# Side-chain changes in a nanobody designed against a SUMO-like protein

The starting design was a 126-residue nanobody (VHH), modelled with its CDR2 and CDR3 loops against a largely acidic surface of small ubiquitin-related modifier 2-like, a protein from the Oleaceae. All structures were generated computationally, and all effects on binding were predicted from them rather than measured.

Target sequence: MAVNSNGKRPLEMPIDHPKIKLCIKTQDGDEVYYRVRRDRKIHSLLMAYCKEKNFEYEVMRFVYDGRRLDVKKTPDEIGMEDEDSIDAFTHGSGGGYLTMTLG

Starting nanobody: QVQLQESGGGLVQAGGSLRLSCAASERLDSFRGMGWFRQGPGKEREFAAAIRLSDGKTYYADSVKGRFTISRDNDKNTVYLQMNSLKPDDTAVYYCAAIARNRDGRFRDAENYDYWGQGTQVTVSS

A model of the two together, with the target as the first chain:
């Protein structure tokens, strides 16, 4: 019988960890942490964040290292590392109003 | 036109310390980041340390974490690598490198660095 990966065979021990921990910080100081694949577009994280916070994605602005995120890029393409932060706020209006954190 | 000049290499006994310097011909805030790569005898060049210049966040290879410290002096346009508890395996040519301000990519990947110094030899004897 061919062995499928149950996480206990040689393939379960990768040299390079595929996920990193990223923090999304709201303007009111709330922090939400996610573990994301380094090779997946950051857009999926941002959509998940907006859904969790009940924010309308289209009115949000996300900034990383002082630059607006290109959502079509992966963490690796952007150059994100483990424990990096993304700042989230409402585009043009100072986003992160109280409803973002008090739900 | 960007020039990076390393200094501070040399011969040191195992357990010793050295501080490398990398002087840039431009202000450090013209770069996204700066870092150090090294190439030991018969080995491929590998990442050692980097600093993100916007906020000073630092990144280290596992092989040097806890022993090496990268820092900067913005007034001197200089980045430093303090190397403590040196081992013979740390013997290498150490290269300073810098990433242009708007360049993406991981600090650990040499392909993302636009500017390179000529290298300085560090030799750690037993």

Residues were numbered sequentially along each chain, without an antibody scheme. In CDR2, R52 hydrogen-bonded to target Y64, lay against D65 and formed salt bridges with D65 and D84. Binder S54 hydrogen-bonded to target D65, binder K57 paired with target D84, and binder Y59 rested on target E81. In CDR3, D104 formed salt bridges with target R67 and K73 and touched I78. The backbone of binder G105 hydrogen-bonded to that of target E77 and I78, in a helix. Binder R106 lay on target D76, close to the like charge of target R38, and R32 of CDR1 sat similarly near target R67.

Each variant was compared with the parent sequence, meaning the best design at that point.

1. D104I ranked far lower than the starting design. The aspartate had paired with target R67 and K73 while resting against I78, and with isoleucine no reliable binding pose was found. A hydrophobic side chain might suit I78, but it could not complement the positive charges, which probably mattered more.

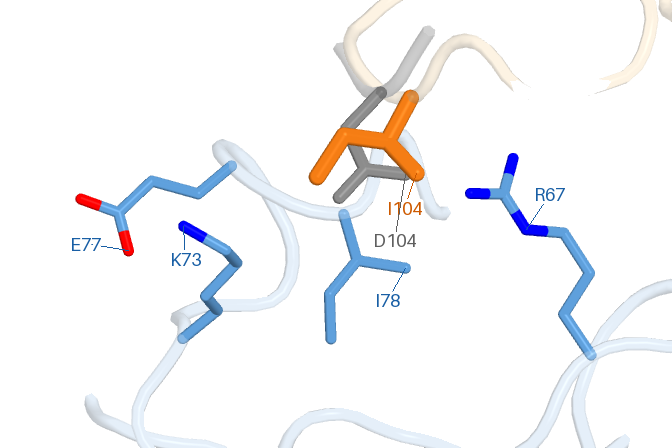
D104I, with the old side chain in gray, the new one in orange and target R67, K73, E77 and I78 in blue. Here and below, any dashes link polar atoms that lie close in one sampled model; the text counts only contacts that most of the models share.

2. With R108Y, in CDR3, the modelled interface improved. Arginine had only grazed target E81, whereas tyrosine packed against it. The flat ring apparently offered this loop residue a better surface, despite the loss of an opposite charge. The change entered the parent sequence.

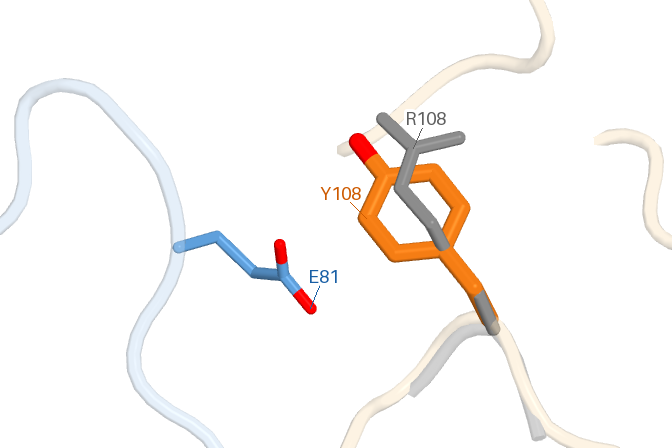
R108Y beside target E81.

3. G105W was predicted to be very harmful. Glycine had allowed backbone hydrogen bonds to target E77 and I78, and the tryptophan variant could not be placed with confidence. So close an approach between main chains probably left no room for an indole ring.

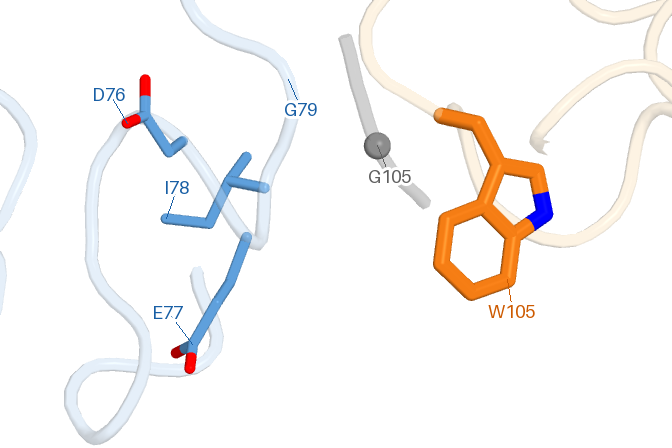
G105W overlaid on the parent pose, with target D76, E77, I78 and G79.

4. R106K was expected to reduce affinity. In the parent sequence, this arginine lay on target D76 and formed a salt bridge with E81. Lysine stayed on D76 and near target R38, but its salt bridge went to D76 instead. Elsewhere, binder R32 pressed against target R67, and binder R101 approached the same positive residue. The shorter reach of lysine, this crowding of like charges, or both may have been responsible.

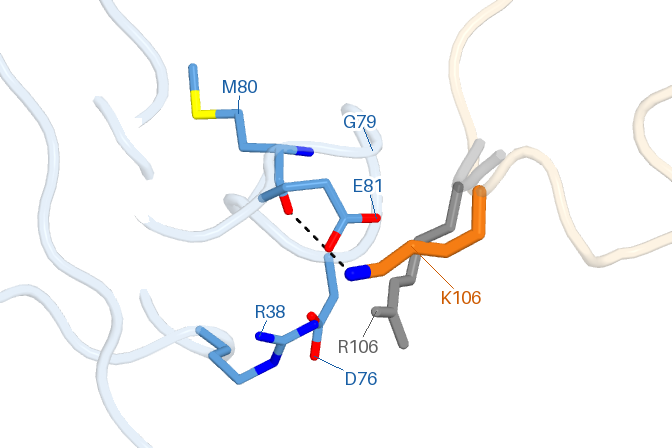
R106K among target R38, D76, G79, M80 and E81.

5. With G105V, the modelled interface deteriorated sharply. No dependable pose remained to preserve the backbone bonds to target E77 and I78. Valine branches next to the main chain, so it could have obstructed the target helix or restricted the shape of CDR3.

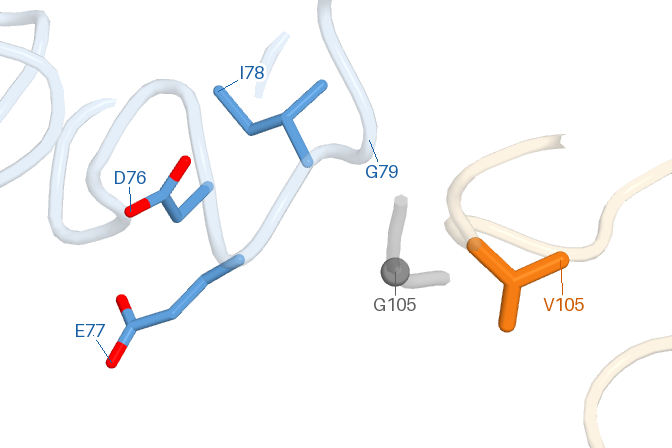
G105V next to target D76, E77, I78 and G79.

6. R52L ranked far below the parent sequence. The CDR2 arginine had hydrogen-bonded to target Y64, lain against D65 and paired with D84. Leucine could supply neither the charge nor the hydrogen-bond donors suited to these acidic loops, a likely reason why its placement was uncertain.

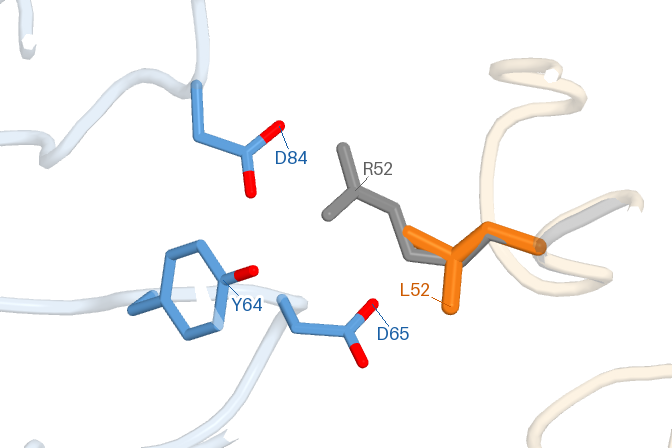
R52L overlaid on the parent pose, with target Y64, D65 and D84.

7. R32N, in CDR1, was expected to reduce affinity greatly. The arginine had been close to target R67, so a neutral residue might have relieved repulsion, yet no convincing complex emerged. The contacts did not explain this result.

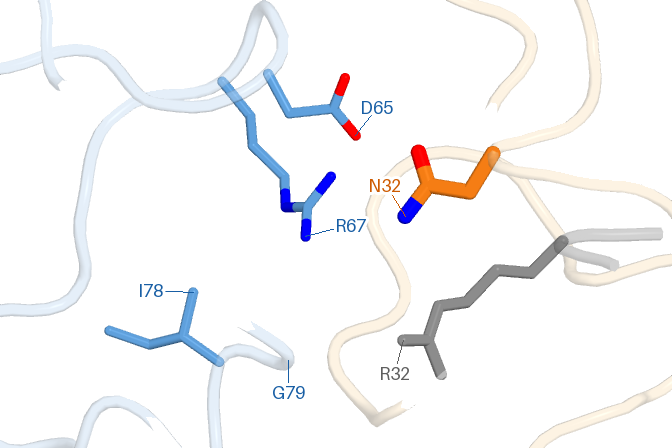
R32N with target D65, R67, I78 and G79.

8. The charge reversal D104R was predicted to be strongly harmful. It put a positive group where aspartate had paired with target R67 and K73, and the nanobody lost its well-defined position. Together with D104I, this suggested a need for negative charge here.

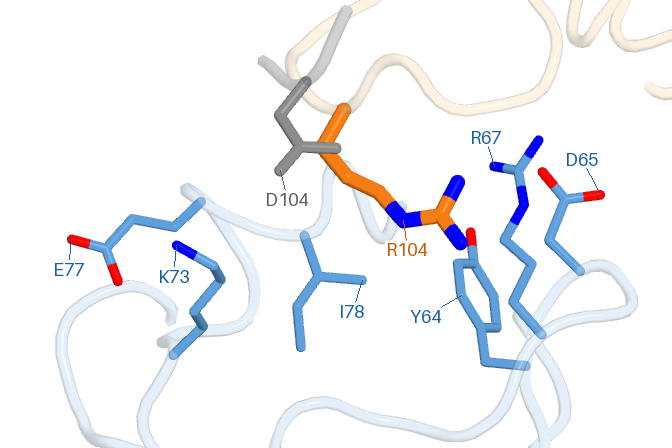
D104R near target Y64, D65, R67, K73, E77 and I78.

9. The combination R52K/Y59D/R106Y ranked far lower. In the parent sequence, R52 had engaged target Y64, D65 and D84, Y59 had rested on target E81, and R106 had paired with that same glutamate. The variant gave no trustworthy pose. Adding an acid beside E81 while removing its positive partner was plausibly unfavorable, but this variant could not separate the three changes.

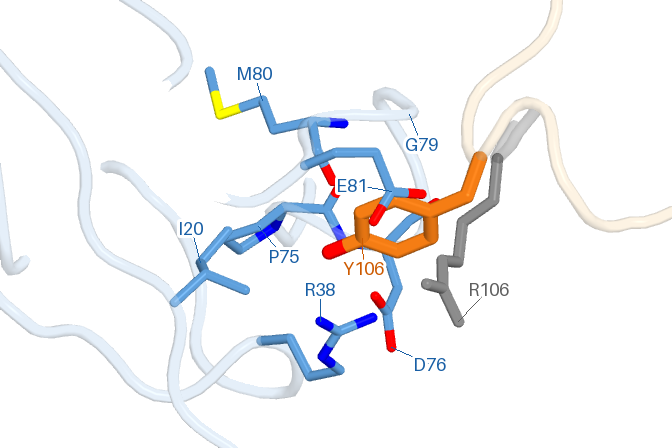
R106Y from the combined variant, overlaid on the parent pose near target R38, D76 and E81.

10. Under Y59Q/G105N/Y108L, the modelled interface deteriorated severely. The changes removed the aromatic rings that lay against target E81 and added a side chain where the binder backbone met target E77 and I78. Any of them might have accounted for the lack of a credible pose.

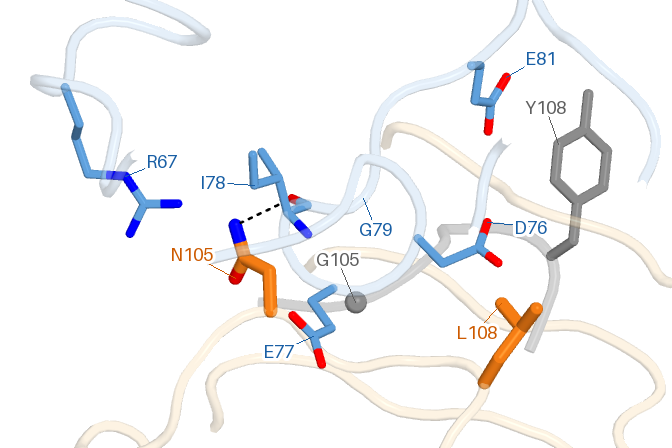
G105N and Y108L with target R67, D76, E77, I78, G79 and E81.

11. R106Y alone was predicted to be very harmful. Arginine had lain along target D76 and paired with E81, and the tyrosine variant could not be positioned reliably. This change was thus sufficient for a loss like that of variant 9, although its companions there were not thereby shown to be harmless. The milder effect of lysine suggested that both charge and side-chain shape counted.

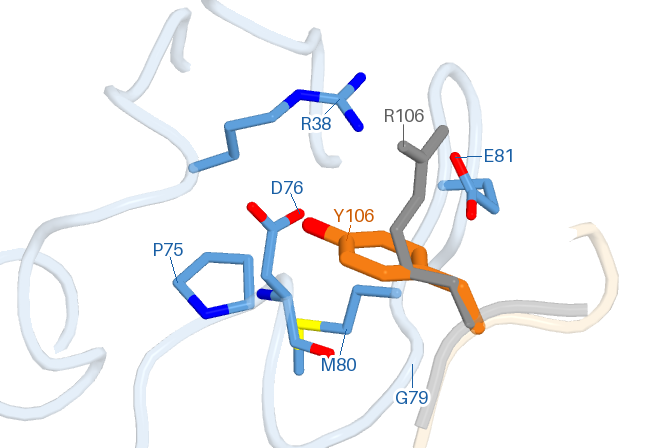
R106Y overlaid on the parent pose, with target R38, P75, D76, G79, M80 and E81.

12. G105H ranked far lower than the parent sequence. The backbone pairing with target E77 and I78 gave way to an uncertain arrangement. Polar histidine fared like tryptophan and valine, which pointed to bulk or backbone geometry rather than hydrophobicity as the difficulty.

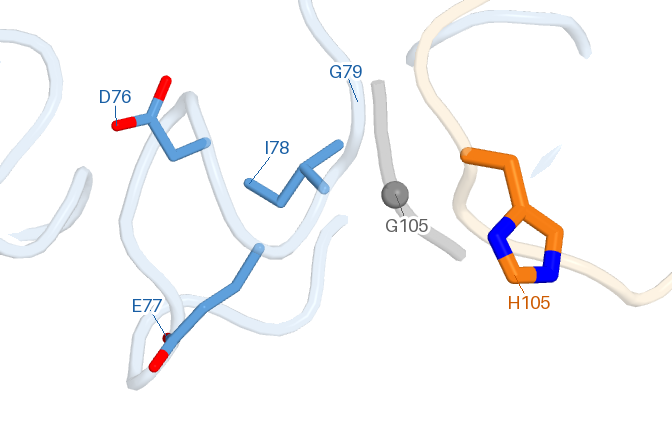
G105H beside target D76, E77, I78 and G79.

13. G105A was expected to reduce affinity, though less than the larger replacements. Alanine kept the backbone hydrogen bond to target I78 but lost that to E77. The pose shifted, and binder R32 gained a salt bridge with target D65 and a hydrogen bond to the backbone of G79. Even a methyl group seemed to disturb the fit by more than the new contacts could repay.

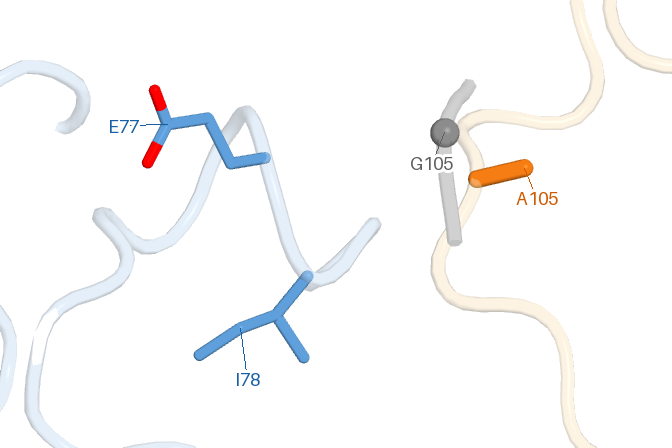
G105A at target E77 and I78, with the parent binder overlaid on the variant's pose.

14. R103A, in CDR3, was predicted to be helpful. Arginine had made no consistent contact with the target, and alanine only brushed target R67. Binder R101, however, gained a salt bridge with target D65 and a hydrogen bond to its backbone. The benefit may therefore have been indirect, through a resettled loop or less positive charge near R67. The change joined R108Y in the parent sequence.

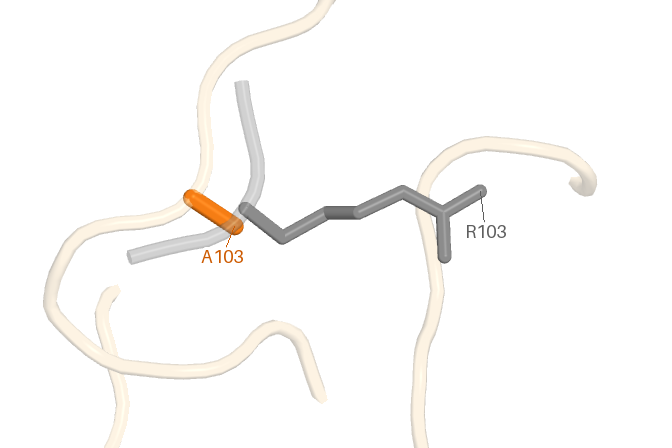
R103A, with no target residue close enough to be drawn.

15. With S54N/G105K/D109N, the modelled interface deteriorated greatly. Binder N54 retained the hydrogen bond to target D65 and added packing, while position 109 remained without a lasting contact. K105 lost the backbone bonds made by glycine and merely skimmed target I78 and G79. In the shifted pose, binder R32 engaged target Y64, D65 and G79, but binder K57 lost its links to target D82 and D84, and binder R101 lost its bond to the D65 backbone. Earlier results made G105K the likeliest cause, although it was not isolated here.

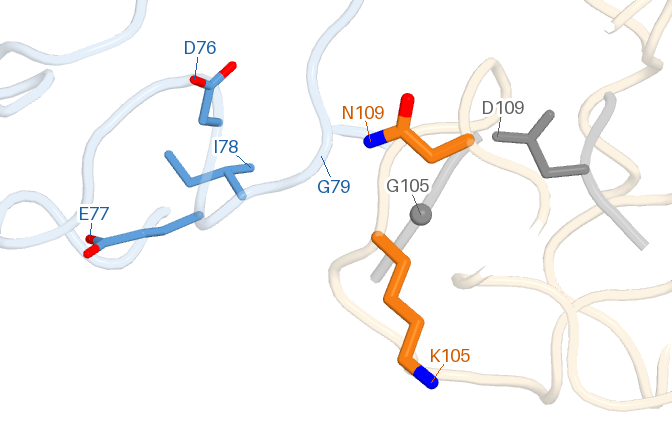
G105K and D109N with target D76, E77, I78 and G79.

16. G105K by itself ranked far lower. Where glycine had held the main chain against target E77 and I78, lysine yielded no reliable pose. This change alone could thus have explained the preceding result, and a charge complementary to the acidic helix apparently did not make up for the added bulk.

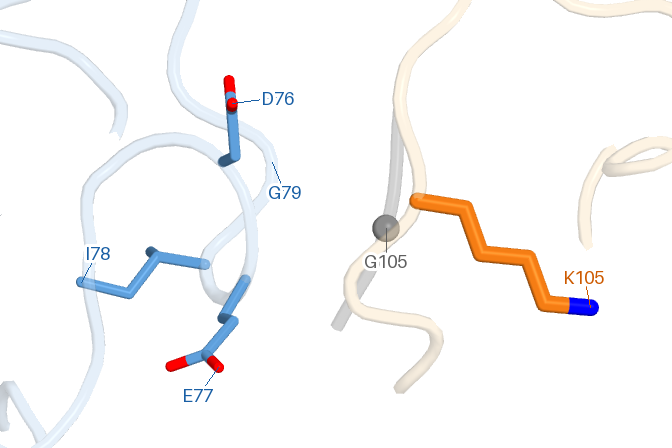
G105K facing target D76, E77, I78 and G79.

17. L53G/S54N/D109N was expected to enhance affinity. Like serine, binder N54 hydrogen-bonded to target D65, but it also packed against that residue and bonded to its backbone. Positions 53 and 109 had no persistent target contact before or after. Binder R52 regained packing and a salt bridge with D65 as binder R101 lost its bonds there, and binder R32 gained a hydrogen bond to the backbone of target I78. The longer amide, perhaps aided by a flexible glycine beside it, may have fitted CDR2 more closely around D65, but no single change could be credited. All three were kept.

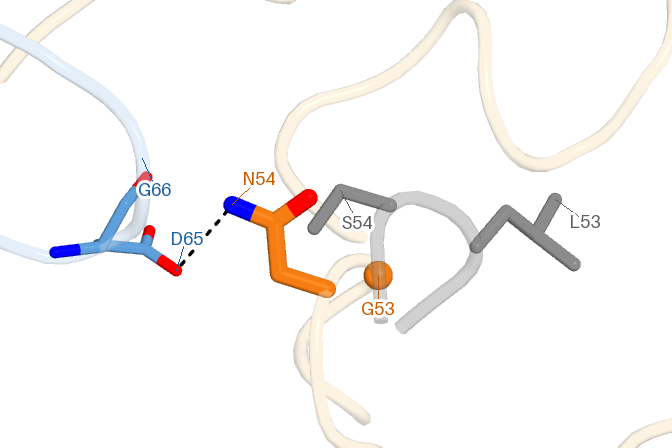
S54N and L53G beside target D65 and G66.

The best design overall was variant 17, which carried L53G/S54N/R103A/R108Y/D109N. It ranked far higher than the starting design, although its interface was predicted with only moderate confidence.

Final nanobody: QVQLQESGGGLVQAGGSLRLSCAASERLDSFRGMGWFRQGPGKEREFAAAIRGNDGKTYYADSVKGRFTISRDNDKNTVYLQMNSLKPDDTAVYYCAAIARNADGRFYNAENYDYWGQGTQVTVSS

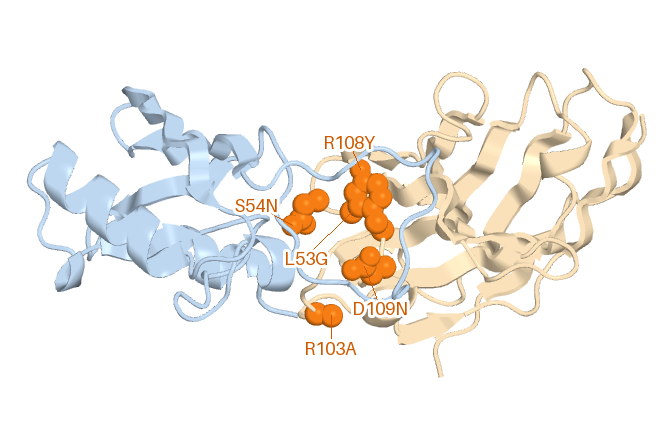
The final complex, with the target in pale blue, the binder in pale orange and the side chains that differ from the start as orange spheres.

In CDR3, the predictions favored aspartate at 104 to meet target R67 and K73, and glycine at 105 to bring the backbone against the helix at E77 and I78. They favored arginine at 106, which in the final model lay on target D76 and paired with D16 and E81. Tyrosine at 108 was preferred to arginine and shared target E81 with binder Y59, a residue never changed alone. At 103, a small neutral side chain was preferred to a long positive one.

In CDR2, the favored design met the acidic loops around target D65, D82 and D84 with positive charges and hydrogen-bond donors: R52, N54 and K57. Support was most direct for R52, since K57 was never varied and N54 arrived together with G53 and N109. The predictions argued against every side chain tried at 105, a hydrophobic or positive residue at 104, and the tested replacements of the arginines at 32, 52 and 106, even where a neighboring like charge made an arginine look dispensable.